Substitutions in a nanobody designed against a putative Fis-like DNA-binding protein

The target, a bacterial putative Fis-like DNA-binding protein: MKDYIEKRLHDFIKRFKSSEGSNLYYALLREIEKPLLTMVLKETKGNQLEAAHILGLNRNTLRKKIKELNISLDNLK

The starting nanobody (both chains numbered sequentially): QVQLVESGGGLVQTGDSLRLSCAASGRTDSILAMGWFRQAPGKERELVAAITWFADNTYYADFAKGRFTISRDNAKNMLYLRMSSLKPEDTAVYYCAAASKYGSPLKEESYSYWGQGTQVTVSS

Folding the sequences together gives this model.
């Protein structure tokens, strides 16, 4: 697990250095945030109040992130 | 500099499937995201789907969900769009785009490199 995560981070950093990007910290956080929120929403079968509680977010913050991250709610069971 | 060349467009019938391809060349190691956009006559260009390099996060316009699939082949520097259950309203020029700066993959202005487009026409 730890070695896999470190390998993925090394690959991301290397590609980001080859890019024109200057916002690595926020880019990485956004990329991790999408699968995290998606998985929690799946665990709660689309119940956003429960998902927000698990995530430590208020409901409105979670709803905004779902829109900004283009998270699909269609297949949550 | 990144160059993008689309292929796979054509004339198909309602209900058909079609796969678009985009070959990337040049400084492909600088790409952080790629996407497909489309523009129908008299309409603004709109996102169809996008994919980012780190987590392979995918993004879809509402009209594309459940019908279109974006994917990439890193070894070949190829981006694909598989379109199924095609409708006449999917008729448009489809553009491949690439971003070398991190921004919203949903927004056209995040993309610095564009292909010339490939025409998709769906008849009834």
């Amino acid at each position: 697990m730890k070695d896999y995560i470190e390998k993925r981070l090394h690959d991301f950093i290397k590609r980001f250095k080859s890019s024109e990007g200057s916002n690595l910290y926020y880019a990485l956080l956004r990329e991790i945030e999408k699968p995290l929120l998606t998985m929690v929403l799946k665990e709660t079968k689309g119940n956003q109040l429960e998902a927000a509680h698990i995530l430590g977010l208020n409901r409105n913050t979670l709803r905004k992130k779902i829109k900004e991250l283009n998270i699909s709610l269609d297949n949550l069971k | 500099q990144v160059q993008l060349v689309e292929s796979g467009g054509g004339l198909v019938q309602t209900g058909d499937s079609l796969r678009l391809s985009c070959a990337a060349s040049g400084r492909t190691d600088s790409i952080l995201a790629m996407g497909w956009f489309r523009q129908a006559p008299g309409k603004e260009r709109e996102l169809v789907a996008a994919i980012t390099w780190f987590a392979d996060n995918t993004y879809y316009a509402d009209f594309a969900k459940g019908r279109f699939t974006i994917s990439r082949d890193n070894a070949k520097n190829m981006l694909y769009l598989r379109m199924s259950s095609l409708k006449p309203e999917d008729t448009a020029v489809y553009y491949c785009a690439a971003a070398s700066k991190y921004g919203s993959p949903l927004k056209e202005e995040s993309y610095s490199y564009w292909g010339q487009g490939t025409q998709v026409t769906v008849s009834s």

All structures and binding outcomes described here are computed rather than measured.

1. The first candidate carries W53Q/F54W in CDR2. Trp53 rests against target Arg15, and Phe54 against target Arg8, Phe12, Leu28 and Glu31. The pair is predicted to strengthen binding and is carried forward. Gln53 still meets Arg15, while Trp54 additionally reaches target Ile32 and hydrogen-bonds to the Arg8 backbone. The larger indole, with its hydrogen-bond donor, probably suits this mostly hydrophobic patch, although neither substitution is tested alone.

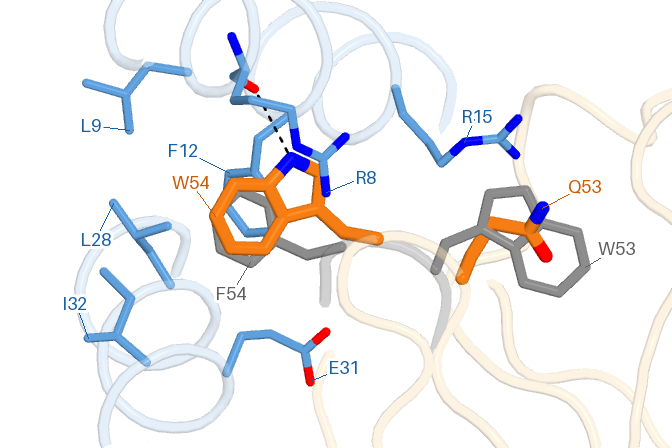
W53Q/F54W beside target Arg8, Phe12, Arg15 and Ile32, with old side chains gray, new ones orange and target residues blue. Here and below, any dashes link polar atoms that lie close in one sampled model; the discussion ignores those that don't recur across predictions.

2. T28Y/N57S alters Thr28 in CDR1, whose backbone bonds to target Arg15, and Asn57 in CDR2, which bonds to the target's Glu31 backbone and lies against its Lys34. Predicted binding deteriorates sharply. Tyr28 retains the backbone bond, but Ser57 keeps only the Lys34 contact. Serine may be too short to reach Glu31, though the tyrosine could also contribute.

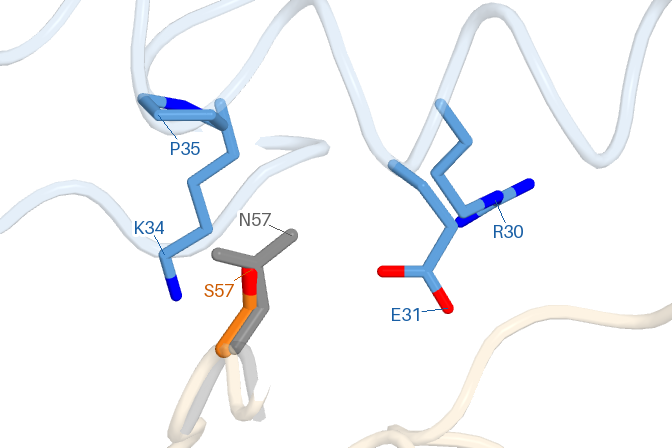
N57S near target Glu31 and Lys34.

3. I31E/Y59S replaces Ile31, whose backbone bonds to target Arg15, and Tyr59, which lies across target Lys34, Leu69 and Asn70. This sequence is expected to bind much more loosely, and no reliable complex emerges. Losing the broad aromatic surface is a plausible cause, as is the new charge in CDR1.

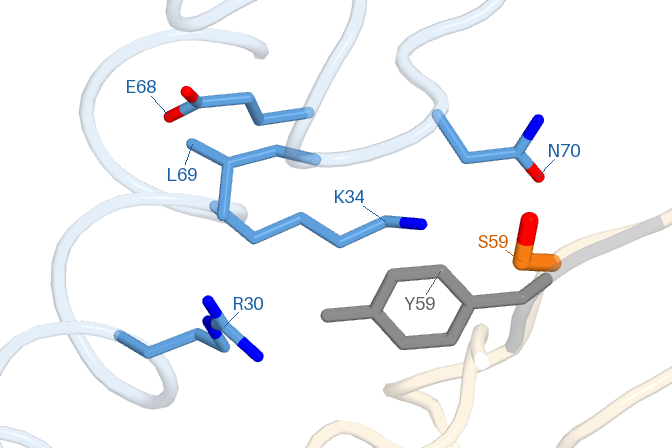
Y59S overlaid on the earlier design's pose, near target Lys34, Leu69 and Asn70.

4. In S30N/Y102G/S112N, the serines being replaced only graze the target, whereas Tyr102 in CDR3 contacts target Asn23, Tyr26, Ala27 and Arg30. Modelled binding improves over the best design so far, and all three are kept. Asn30 settles against target Ser18 and Ser19, and Asn112 hydrogen-bonds to target Glu20. Gly102 makes little contact, but binder Pro105 now meets target Arg30, and binder Asn57 gains a bond to target Glu31. The longer polar side chains and a more pliable CDR3 may together outweigh the lost ring.

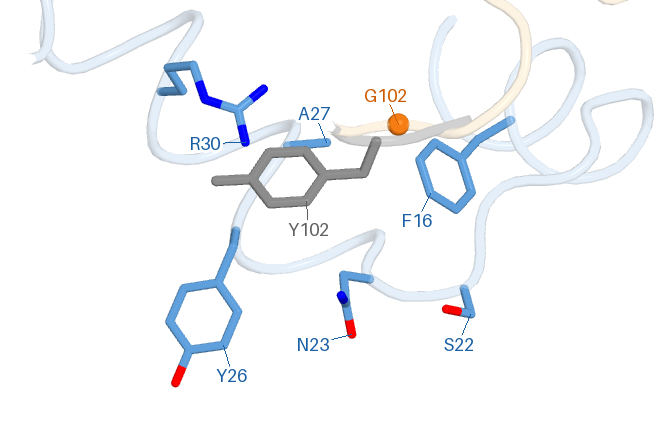
Y102G beside target Asn23, Tyr26, Ala27 and Arg30.

5. T52N/P105L changes Thr52, which touches and hydrogen-bonds to target Glu31, and Pro105, which rests on target Arg30. The computed consequence is a large loss of binding, with no dependable placement of the nanobody. Asparagine may not reproduce the threonine's bonding geometry, or removing proline may loosen CDR3.

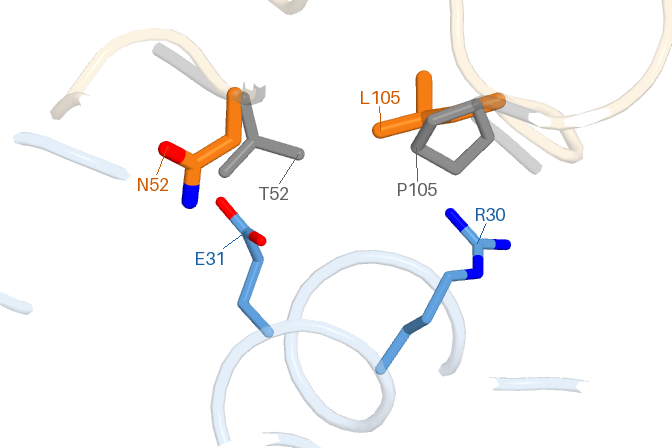
T52N/P105L overlaid on the earlier design's pose, near target Arg30 and Glu31.

6. M34Q/S110E involves Met34 in CDR1 and Ser110 in CDR3, neither in steady contact with the target. The candidate is a stronger predicted binder and becomes the best design so far. The new residues also lack steady contacts, and binder Asp29 and Pro105 lose theirs with target Arg15 and Arg30, respectively. The contacts do not explain this gain.

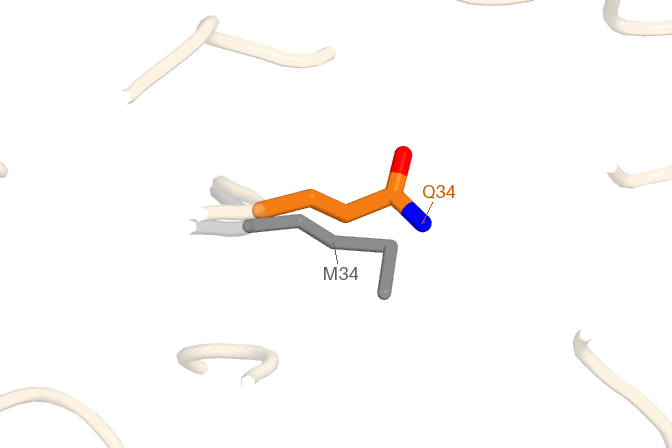
M34Q, with no target residue near enough to draw.

7. N30S/W54L replaces Asn30, which touches target Ser18, and Trp54, which spans the target patch from Arg8 to Ile32. The pair greatly weakens predicted binding. Ser30 only brushes the surface, and Leu54 gives up the packing against target Arg8, Leu28 and Ile32 and the bond to the Arg8 backbone. Leucine is hydrophobic but probably too small for this site.

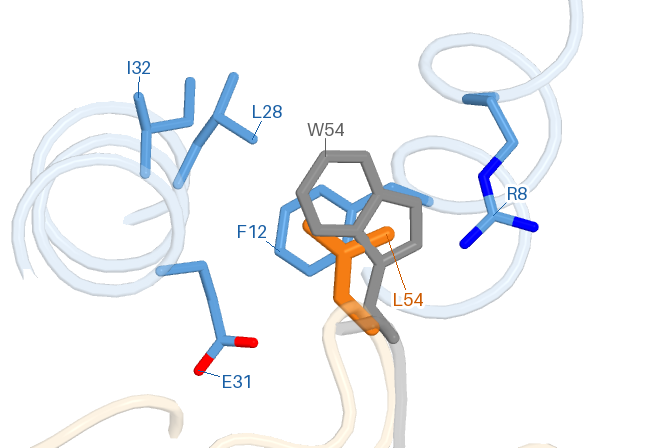
W54L among target Arg8, Phe12, Leu28, Glu31 and Ile32.

8. L32S/T58W alters Leu32, seated against target Arg15, Phe16 and Ser19, and Thr58, whose backbone bonds to target Lys34. Computed binding deteriorates severely, and the binding mode becomes uncertain. Serine would leave the nonpolar Phe16 surface less covered, while tryptophan might crowd CDR2.

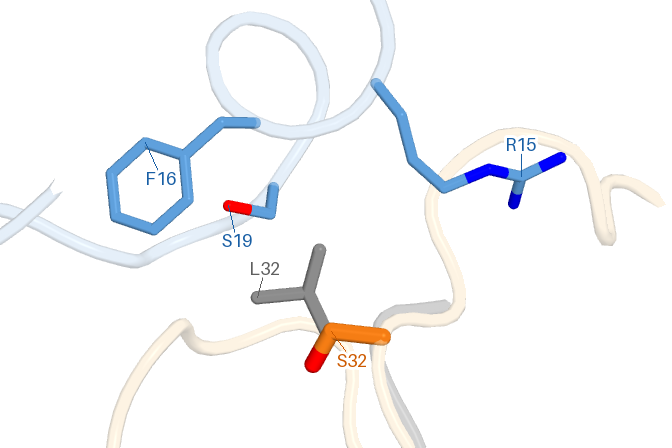
L32S overlaid on the earlier design's pose, near target Arg15, Phe16 and Ser19.

9. L32N/Y59K/Y113K revisits Leu32, beside target Phe16, and Tyr59, beside target Lys34 and Leu69, and also changes Tyr113, which skims target Glu20. The sequence is predicted to bind far more loosely, without a trustworthy complex. Polar residues again displace hydrophobic packing, and Lys59 could be repelled by target Lys34, but these effects cannot be separated.

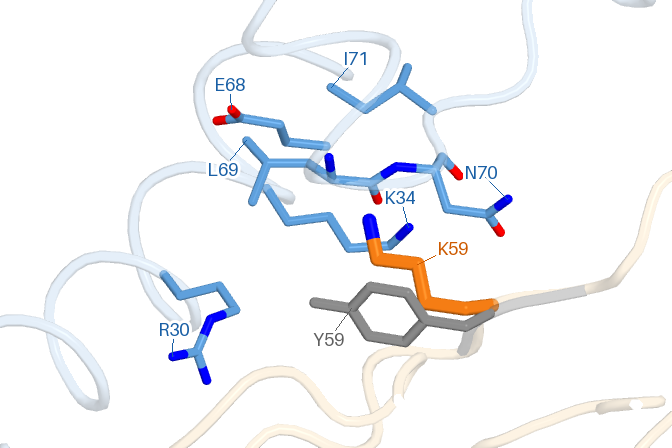
Y59K overlaid on the earlier design's pose, near target Arg30, Lys34 and Leu69.

10. R27N/W54N replaces Arg27, which bonds to the target's Ser18 backbone, and Trp54, which covers target Phe12, Leu28 and Ile32. Expected binding falls far below that of the best design so far, and no convincing arrangement is found. Asparagine presumably lacks both the reach of arginine and the nonpolar surface of tryptophan.

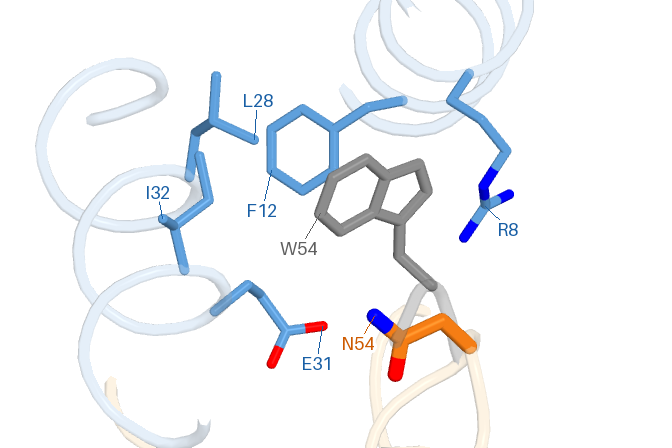
W54N overlaid on the earlier design's pose, near target Phe12, Leu28 and Ile32.

11. I31Y/G103E changes Ile31 and Gly103, whose backbones bond to target Arg15 and Arg30, respectively. The modelled effect on complex formation is a loss. Both bonds survive, and Glu103 adds hydrogen bonds to target Ser22 and Asn23. However, binder Arg27 releases target Ser18 and binder Gly102 loses its bond to target Arg30, suggesting that the bulkier residues shift their loops.

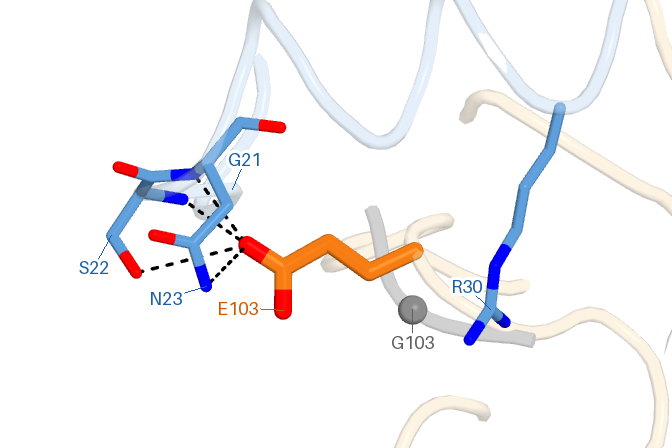
G103E beside target Ser22, Asn23 and Arg30.

12. L32F/Q53L/S100A alters Leu32 and Gln53, both touching target Arg15, and Ser100, which pairs backbone to backbone with target Glu20 and Gly21. The candidate is a weaker predicted binder. Phe32 extends its contacts to target Phe12, but Leu53 scarcely reaches Arg15 and Ala100 loses the Gly21 bond. The extra aromatic packing apparently fails to compensate.

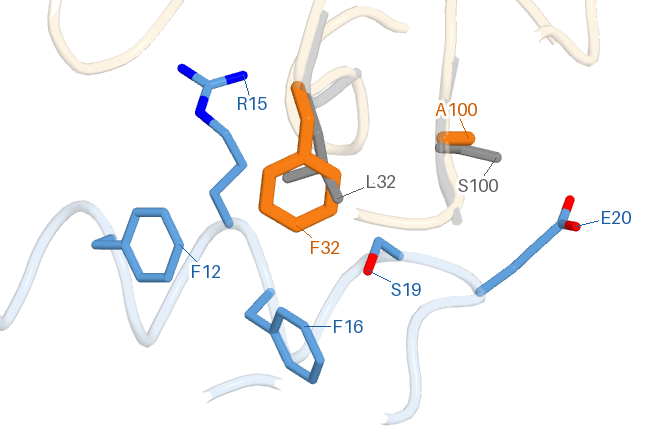
L32F/S100A near target Phe12, Arg15, Phe16 and Glu20.

13. N30K/S104L replaces Asn30, which lies against target Ser18, and Ser104, which grazes target Arg30. The substitutions weaken predicted binding. Lys30 forms a salt bridge with target Glu20, and Leu104 meets target Arg30 and Glu68, yet binder Arg27 and Ala55 lose their bonds to target Ser18 and Glu31, respectively. An exposed salt bridge may be worth less than the bonds displaced.

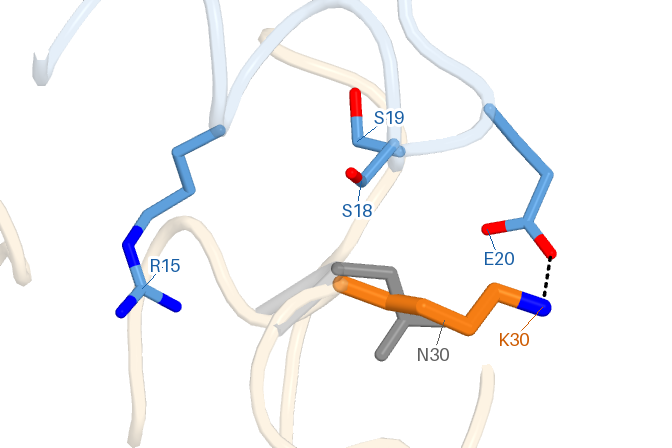
N30K near target Ser18, Ser19 and Glu20.

14. W54L/S100K changes Trp54, on the target's Phe12 patch, and Ser100, paired with the target's Glu20 and Gly21 backbone. Modelled binding deteriorates markedly. Lys100 preserves that pairing and adds a backbone bond to target Ser19, but Leu54 touches only target Phe12 and Glu31. As in candidate 7, binder Asn57 also loses a bond to Glu31, making the leucine the likelier cause.

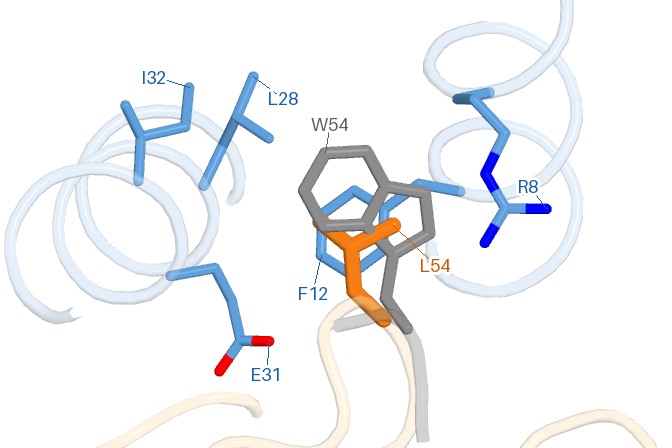
W54L beside target Phe12, Leu28, Glu31 and Ile32.

15. N30F/S100I/G102P replaces Asn30, next to target Ser18, along with Ser100 and Gly102, whose backbones bond to target Glu20 and Gly21 and to target Asn23 and Arg30, respectively. This sequence is computed to bind much more loosely. Phe30 still meets Ser18, but those backbone bonds vanish, with Ile100 bonding to target Ser19 instead and Pro102 resting on target Phe16 and Gly21. Proline has no backbone NH and, with the branched isoleucine, probably distorts CDR3.

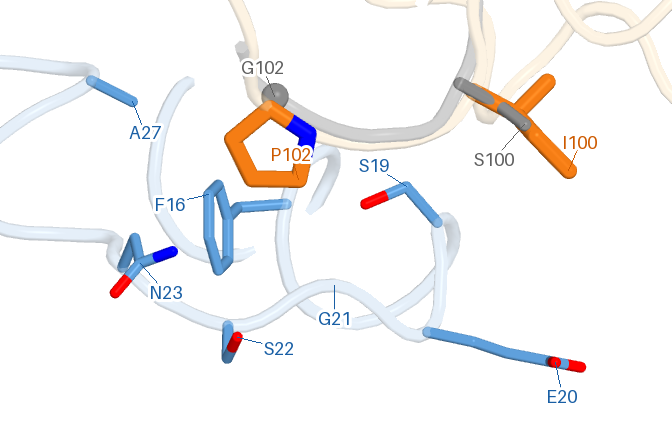
S100I/G102P near target Phe16, Ser19, Glu20, Gly21 and Asn23.

16. Q53L/W54F alters Gln53, against target Arg15, and Trp54, against target Arg8 through Ile32. Predicted binding declines relative to the best design so far. Leu53 keeps the Arg15 contact, but Phe54 loses Ile32 and the bond to the Arg8 backbone. This mirrors candidate 1 and is consistent with a preference for the indole.

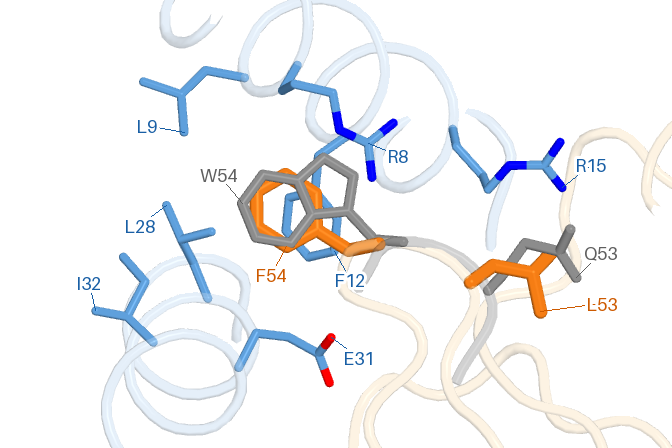
Q53L/W54F near target Arg8, Phe12, Arg15 and Ile32.

The best design overall is candidate 6, which carries S30N/M34Q/W53Q/F54W/Y102G/S110E/S112N. It has a confidently modelled interface and is predicted to bind far better than the starting nanobody.

Its sequence is: QVQLVESGGGLVQTGDSLRLSCAASGRTDNILAQGWFRQAPGKERELVAAITQWADNTYYADFAKGRFTISRDNAKNMLYLRMSSLKPEDTAVYYCAAASKGGSPLKEEEYNYWGQGTQVTVSS

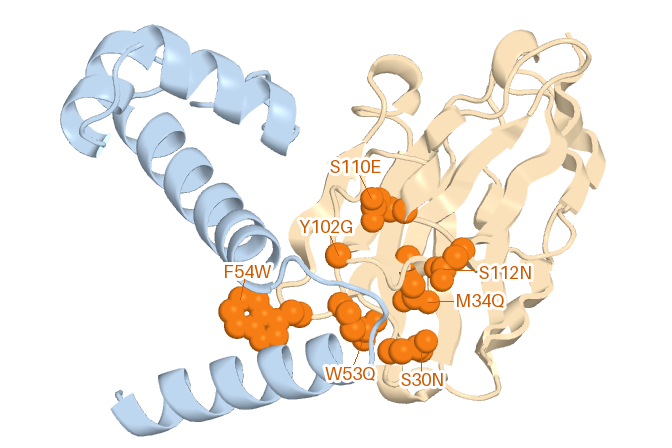
The final complex, with the target pale blue, the binder pale orange and side chains that differ from the start as orange spheres.

Because substitutions were always combined, individual preferences remain inferences. The predictions most consistently favor a large aromatic residue at binder position 54, preferably tryptophan, over target Arg8, Phe12, Leu28, Glu31 and Ile32. They also favor hydrophobic packing by Leu32 on target Phe16 and by Tyr59 on target Lys34 and Leu69. Polar binder residues suit the surrounding sites: Thr52 and Asn57 at target Glu31, Gln53 at Arg15, Arg27 and Asn30 at Ser18, and Asn112 at Glu20. In CDR3, the favored Ser100, Gly102 and Gly103 are small residues whose backbones bond to target Glu20, Gly21, Asn23 and Arg30.

The predictions disfavor smaller side chains at binder position 54, polar replacements at 32 or 59, and bulky or rigid residues at 100, 102 and 103. New contacts tend not to raise predicted binding when they come at the expense of established hydrogen bonds.